The site on this Campylobacter XRE-family transcriptional regulator posed a mixed chemical problem. Its helices and loops set flexible, positively charged side chains beside alanines and a glycine, which offered an antibody Fv little more than methyl groups and backbone to grip. All structures and binding effects described here were computed, not measured.

Target sequence: MPGINYKDVLKEQLKDEEFKKEYDTLKDEFDLLNGLLKARNEANLTQASLAAKMGIKQSAVARIESGKLDIKYSTILSYLNACGKKIAII

Starting Fv: VH: EVQLVQSGAEVKKPGASVKVSCKASGYTITDDAMHWVRQAPGQGLEWIGYIFPHDGETTYRRKFQGRVTMTADTSTSTVYMELSSLRSEDTAVYYCARLSTETMVLDYWGQGTLVTVSS VL: DVQVTQSPSSLSASVGDRVTITCRSSQSHKDIDGNDTLSWYLHKPGKAPQLLIYEASTRASGVPDRFSGSGSGTDFTLTISSLQPEDFATYYCQQRDRLRSTFGQGTKVEIK

Numbering is sequential along each chain. Binder residues are marked VH or VL, and unmarked residues belong to the target. At the start, VH CDR2 covered the stretch from Asn44 to Lys53, VH CDR3 lay across Ala51 to Gln58, and the VL loops met Gly55, Lys57 and Arg63. Each step was compared with the template, the best design up to that point.

## Step 1: VH 55 and VL 31

VH aspartate 55 to proline was paired with VL aspartate 31 to proline. The first aspartate had formed a salt bridge with Lys53, while the second had grazed Lys57. Predicted binding worsened sharply, and the complex could not be modelled reliably. Proline removes the charge and restricts the backbone, so either loop may have been distorted.

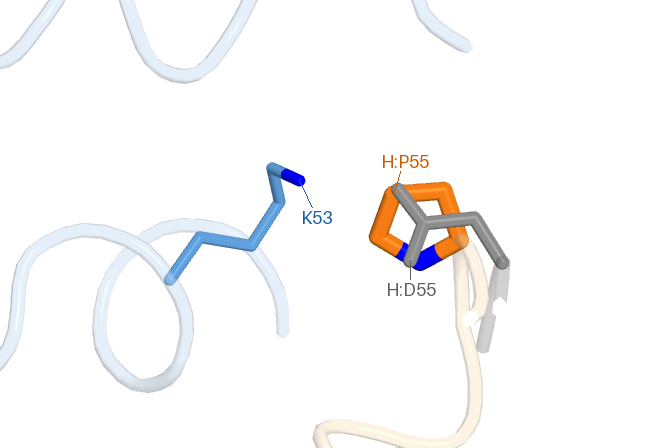
VH aspartate 55 (gray) to proline (orange) near target Lys53 (blue), with the variant laid onto the template's pose. The close-ups each come from a single predicted structure, whose polar contacts are dashed; the description keeps to bonds found in a majority of the models.

## Step 2: VL 99

VL leucine 99 to glycine removed a side chain that had rested against Gly55. This rendered the binder less potent in the predictions. VL Gly99 hardly reached Gly55, which suggested that the binder had to supply the packing surface where the target had no side chain.

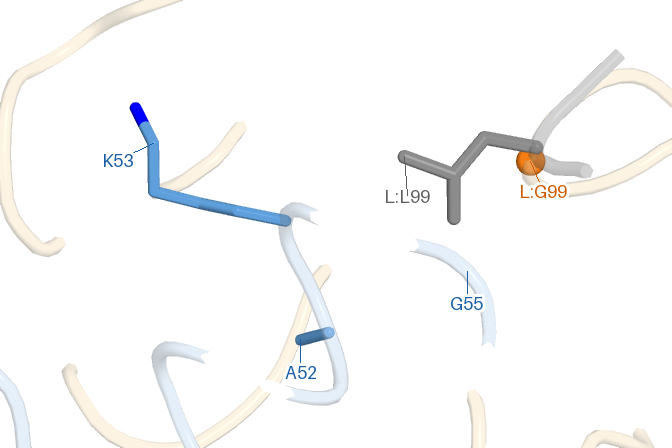
VL leucine 99 to glycine, with target Ala52, Lys53 and Gly55.

## Step 3: VH 104 and VL 33

VH methionine 104 to tyrosine came with VL aspartate 33 to tryptophan. The methionine had covered Gly55, Ile56 and Lys57, and the aspartate had paired with Arg63. If both went ahead, the template was expected to remain much the better binder. No trustworthy pose emerged. Rigid rings may have fitted poorly in place of a flexible chain and a charge, but neither mutation was tested alone.

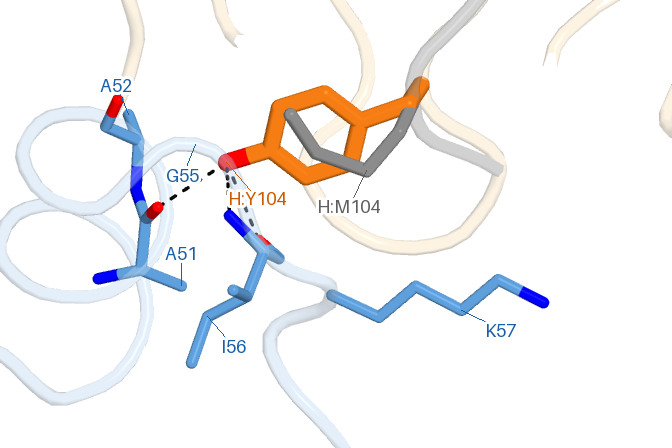
VH methionine 104 to tyrosine, with target Gly55, Ile56 and Lys57.

## Step 4: VL 32

VL isoleucine 32 to glutamate replaced a residue in faint contact with Ala60, Arg63 and Thr75. The computed result was a gain in binding, and this variant became the template. The glutamate packed against Ile56 and Ala60, while VL Asp31 and VL Asp33 both gained salt bridges to Lys57. The benefit probably came from better placement of these neighbours.

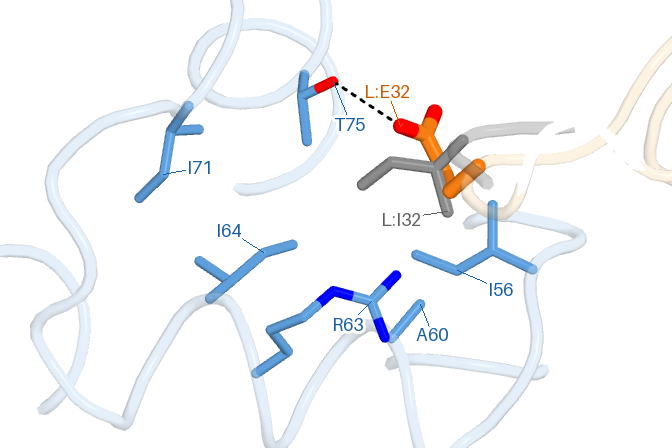
VL isoleucine 32 to glutamate, with target Ile56, Ala60, Arg63 and Thr75.

## Step 5: VH 101

VH threonine 101 to tryptophan altered a residue that sat on Ala51 and Ala52 and shared a backbone hydrogen bond with Gln58. Modelled binding worsened greatly. The tryptophan touched Ala48, Ala52 and Gln58 but lacked that bond. VH Asp31 also lost Thr46 and Ala48, and VH Phe52 lost Leu45, as though the large ring had levered VH away.

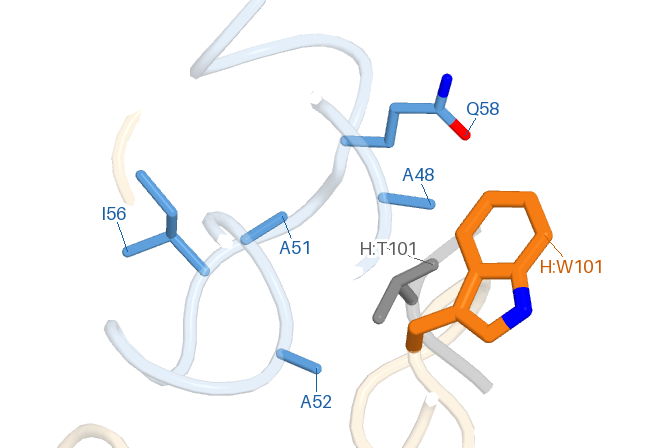
VH threonine 101 to tryptophan, with target Ala48, Ala51, Ala52 and Gln58.

## Step 6: VH 29

VH isoleucine 29 to phenylalanine changed a residue with no lasting target contact. It left the binder neither more nor less potent in the predictions, and the template was kept. The phenylalanine also stayed off the target, which probably explained the tolerance, although VH Phe52 slipped off Leu45.

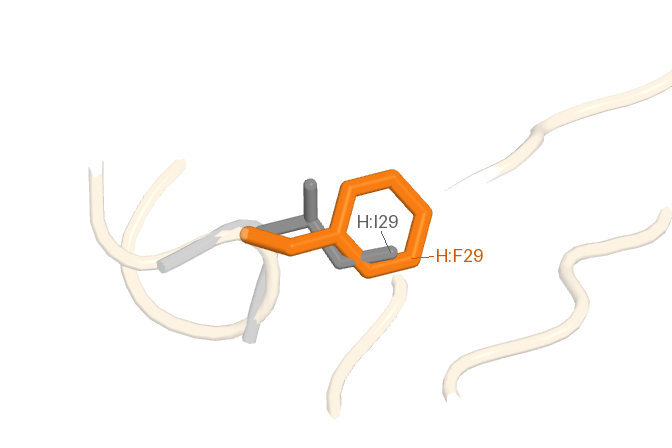
VH isoleucine 29 to phenylalanine, with no target residue near enough to draw.

## Step 7: VH 52

VH phenylalanine 52 to histidine exchanged a ring that lay against Leu45, Ser49, Ala52 and Lys53. With this mutation, the template was predicted to be matched as a binder, and so it stayed. The smaller ring kept only Ala52 and Lys53, suggesting that the other contacts were dispensable.

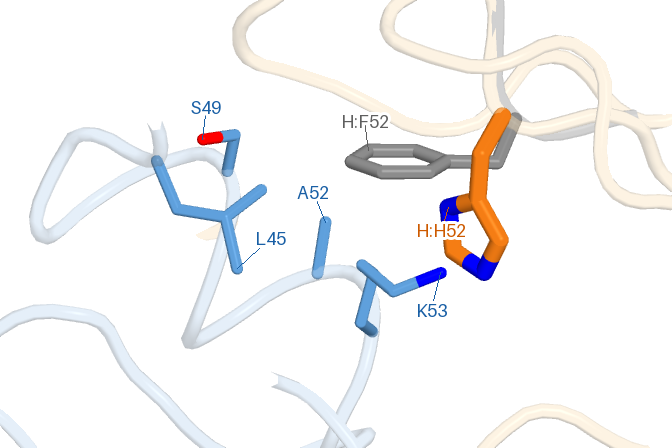
VH phenylalanine 52 to histidine, with target Leu45, Ser49, Ala52 and Lys53.

## Step 8: VH 52 and VL 99

VH phenylalanine 52 to tyrosine was combined with VL leucine 99 to threonine, changing that same ring and the cover over Gly55. The result was a loss of predicted binding. The tyrosine added hydrogen bonding to Ser49, but VH Asp31 lost Thr46 and Ala48, and VH His54 lost Leu45. The threonine only brushed Lys53, Met54 and Gly55. Either mutation could have been responsible.

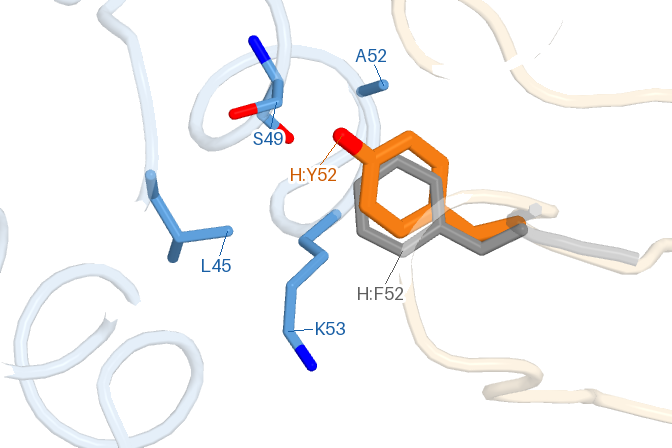
VH phenylalanine 52 to tyrosine, with target Leu45, Ser49, Ala52 and Lys53.

## Step 9: VH 52

VH phenylalanine 52 to tryptophan enlarged the ring facing Leu45, Ser49, Ala52 and Lys53. Computed binding fell steeply. The tryptophan touched the same residues, yet VH Asp31 lost its hydrogen bond to Thr46 and its packing against Ala48. Extra bulk here probably displaced the neighbouring loop.

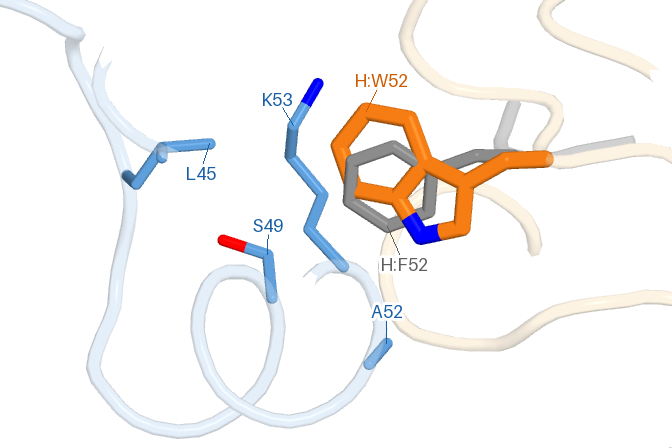
VH phenylalanine 52 to tryptophan, with target Leu45, Ser49, Ala52 and Lys53.

## Step 10: VH 32 and VL 101

VH aspartate 32 to serine accompanied VL serine 101 to leucine. The aspartate had just reached Ala52, and VL Ser101 had made no persistent target contact. The pair rendered the binder more potent in the predictions, and both entered the template. Their own contacts were unchanged, though VL Arg98 now leaned on Gly55. The contacts did not clearly explain the gain or show which mutation supplied it.

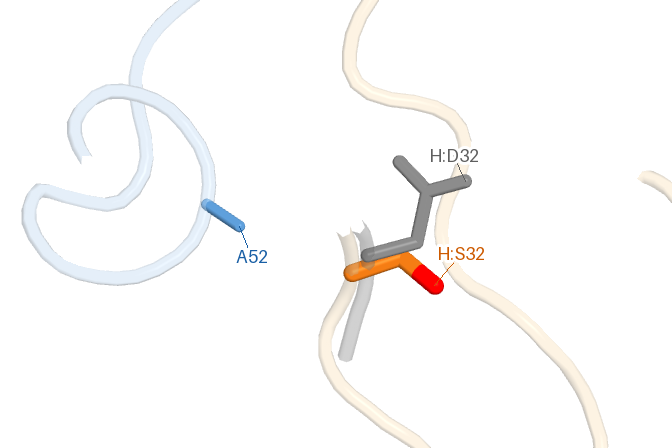
VH aspartate 32 to serine, with target Ala52.

## Step 11: VH 101 and VL 32

VH threonine 101 to tyrosine was joined by VL glutamate 32 to tryptophan. The threonine had met Ala51, Ala52 and Gln58, and the glutamate Ile56 and Ala60. If both went ahead, the template was expected to be the better binder by far. The tyrosine kept the backbone bond to Gln58 but traded Ala51 and Ala52 for Ala48. The tryptophan added Ile64 and Thr75, while VL Asp33 lost its bridge to Lys57. The added surface apparently could not repay those losses.

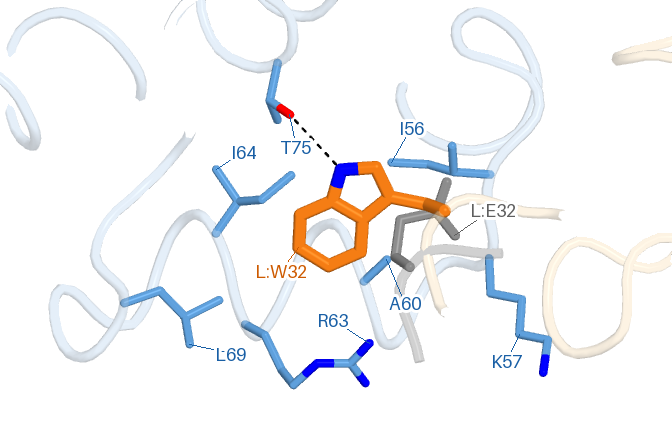
VL glutamate 32 to tryptophan, with target Ile56, Lys57, Ala60, Ile64 and Thr75.

## Step 12: VH 57

VH glutamate 57 to tryptophan replaced a salt-bridge partner of Lys53. The result for predicted binding was parity with the template, which was retained. The tryptophan found no stable contact. VH Asp55 may have been partner enough for the lysine, though shifts in the contacts of VL Arg98 could also have compensated.

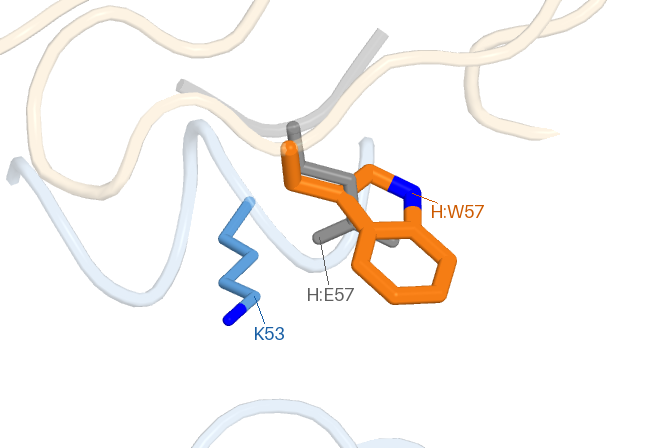
VH glutamate 57 to tryptophan, with target Lys53.

## Step 13: VH 57 and VL 35

VH glutamate 57 to glutamine neutralized that same partner of Lys53, while VL asparagine 35 to glutamine lengthened a residue that grazed Lys57. Modelled binding held, and neither was carried forward. VH Gln57 scarcely met Lys53, and VL Gln35 had no regular target contact. Again, this salt bridge appeared expendable.

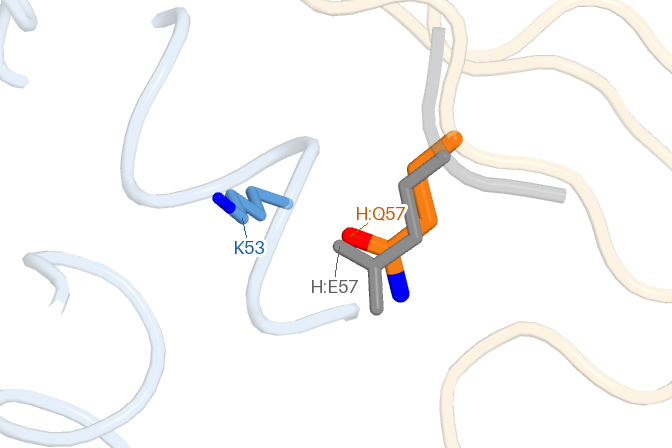
VH glutamate 57 to glutamine, with target Lys53.

## Step 14: VH 52

VH phenylalanine 52 to leucine put a branched aliphatic chain where the ring had met Leu45, Ser49, Ala52 and Lys53. It raised the binder's predicted potency, and the variant became the template. Like histidine, leucine kept only Ala52 and Lys53, and elsewhere VL Arg98 eased off Gly55. A compact, nonpolar side chain probably suited the alanine methyl and the lysine's hydrocarbon stem better than a polar or larger ring.

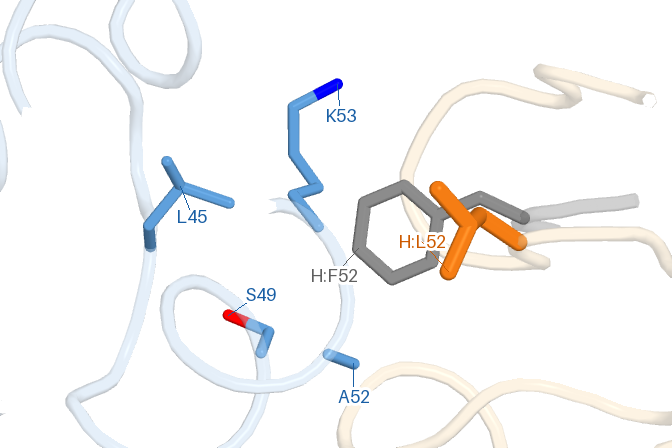
VH phenylalanine 52 to leucine, with target Leu45, Ser49, Ala52 and Lys53.

## Step 15: VL 31 and VL 99

VL aspartate 31 to glutamine and VL leucine 99 to tyrosine changed, respectively, a salt-bridge partner of Lys57 and the cover over Gly55. With both in place, the template was predicted to remain the better binder. The glutamine only skimmed Lys57, while the tyrosine touched Gly55 and hydrogen-bonded to the Ala52 backbone. VH Leu52 and VH Glu57 lost Lys53, and VL Asp33 lost Arg63. Lost charge, added bulk or both may have unsettled the interface.

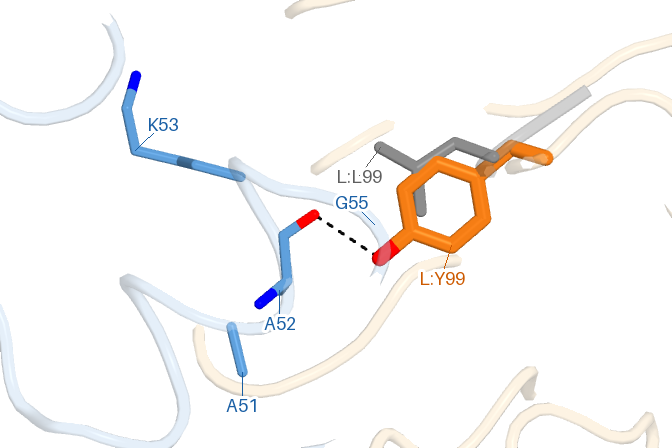
VL leucine 99 to tyrosine, with target Ala51, Ala52, Lys53 and Gly55.

## Step 16: VL 98

VL arginine 98 to leucine replaced a residue that, in this template, lightly touched Met54 and Gly55. Computed binding came out level, and the arginine stayed. Leucine made the same slight contacts, so the positive charge seemed to contribute little.

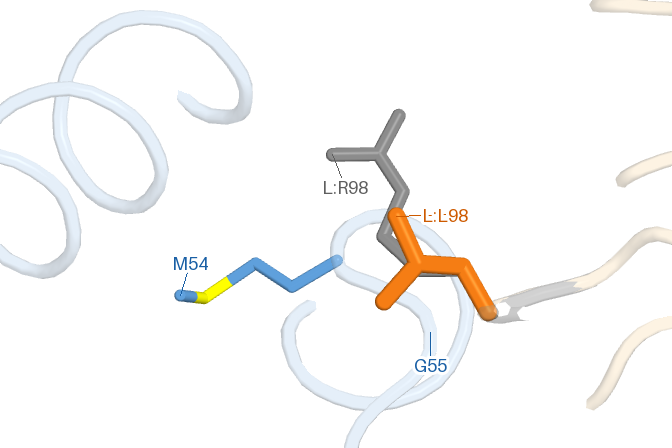
VL arginine 98 to leucine, with target Met54 and Gly55.

## Step 17: VL 99

VL leucine 99 to tryptophan enlarged the side chain lying on Gly55. Predicted binding worsened. The tryptophan packed along Lys53, Met54 and Gly55 and hydrogen-bonded to the backbone of Ala52 and Lys53, so contacts alone did not explain the loss. Since glycine had also fallen short, the position probably preferred an intermediate size.

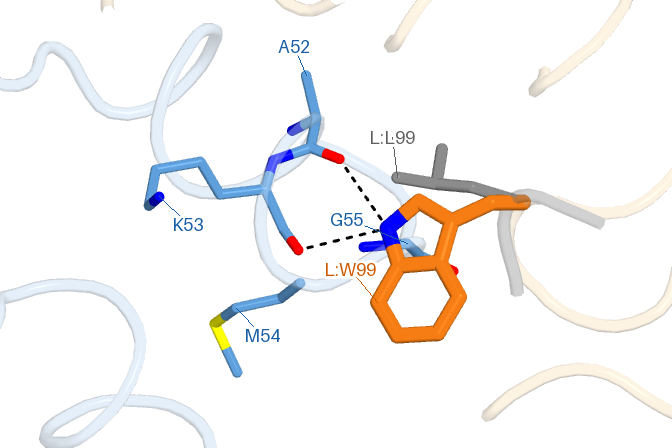
VL leucine 99 to tryptophan, with target Ala52, Lys53, Met54 and Gly55.

## Step 18: VH 55

VH aspartate 55 to glutamate lengthened an acid paired with Lys53. It made the binder neither more nor less potent in the predictions and was not adopted. The salt bridge survived, presumably because the flexible lysine could accommodate an extra methylene in its partner.

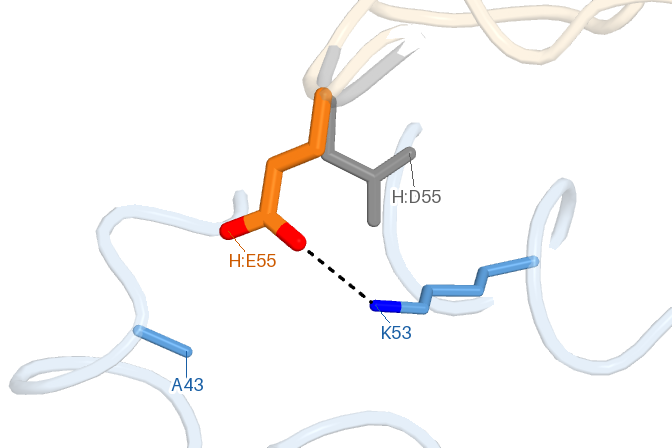
VH aspartate 55 to glutamate, with target Ala43 and Lys53.

## The design and its target

The best design of the series: VH: EVQLVQSGAEVKKPGASVKVSCKASGYTITDSAMHWVRQAPGQGLEWIGYILPHDGETTYRRKFQGRVTMTADTSTSTVYMELSSLRSEDTAVYYCARLSTETMVLDYWGQGTLVTVSS VL: DVQVTQSPSSLSASVGDRVTITCRSSQSHKDEDGNDTLSWYLHKPGKAPQLLIYEASTRASGVPDRFSGSGSGTDFTLTISSLQPEDFATYYCQQRDRLRLTFGQGTKVEIK

It carried VL isoleucine 32 to glutamate, VH aspartate 32 to serine, VL serine 101 to leucine and VH phenylalanine 52 to leucine. Its predicted binding was far better than that of the starting Fv, and its interface was modelled with confidence.

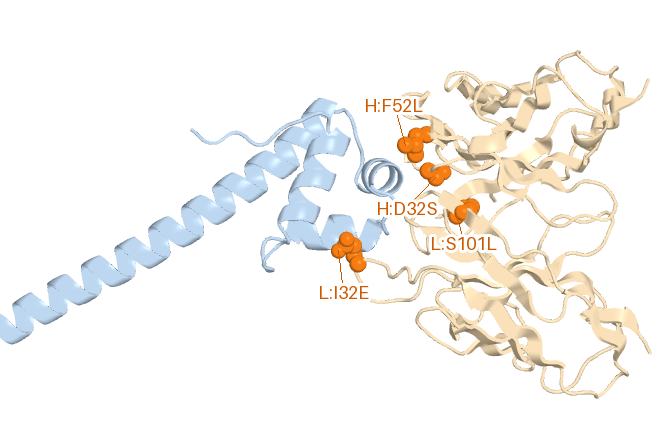
The final complex, with the target pale blue, the binder pale orange and side chains differing from the start as orange spheres.

The predictions favored modest side chains against the target's small residues: leucine at VH 52 over Ala52 and Lys53, leucine at VL 99 over Gly55, and threonine at VH 101 over Ala51 and Ala52, with its backbone bonded to Gln58. Flexible VH Met104 spanned Gly55 to Lys57, while VH Asp31 and VH His54 held the edge from Asn44 to Ala48. VH Ser32 and VL Leu101 were favored as a pair, for unclear reasons.

Around this centre, the predictions favored acids facing the basic residues. VL Asp31 and VL Asp33, flanking VL Glu32, joined VL Glu55 at Lys57, and VL Asp33 also reached Arg63. Either acid at VH 55 served Lys53, whereas the charges at VH 57 and VL 98 were optional.

They disfavored tryptophan at VH 52, VH 101 and VL 99, and glycine at VL 99. Prolines at VH 55 and VL 31, and aromatic rings at VH 104, VL 32 and VL 33, were also suspect, though tested only in double mutants. At this site, added contacts were a poor guide to predicted binding when they came with added bulk.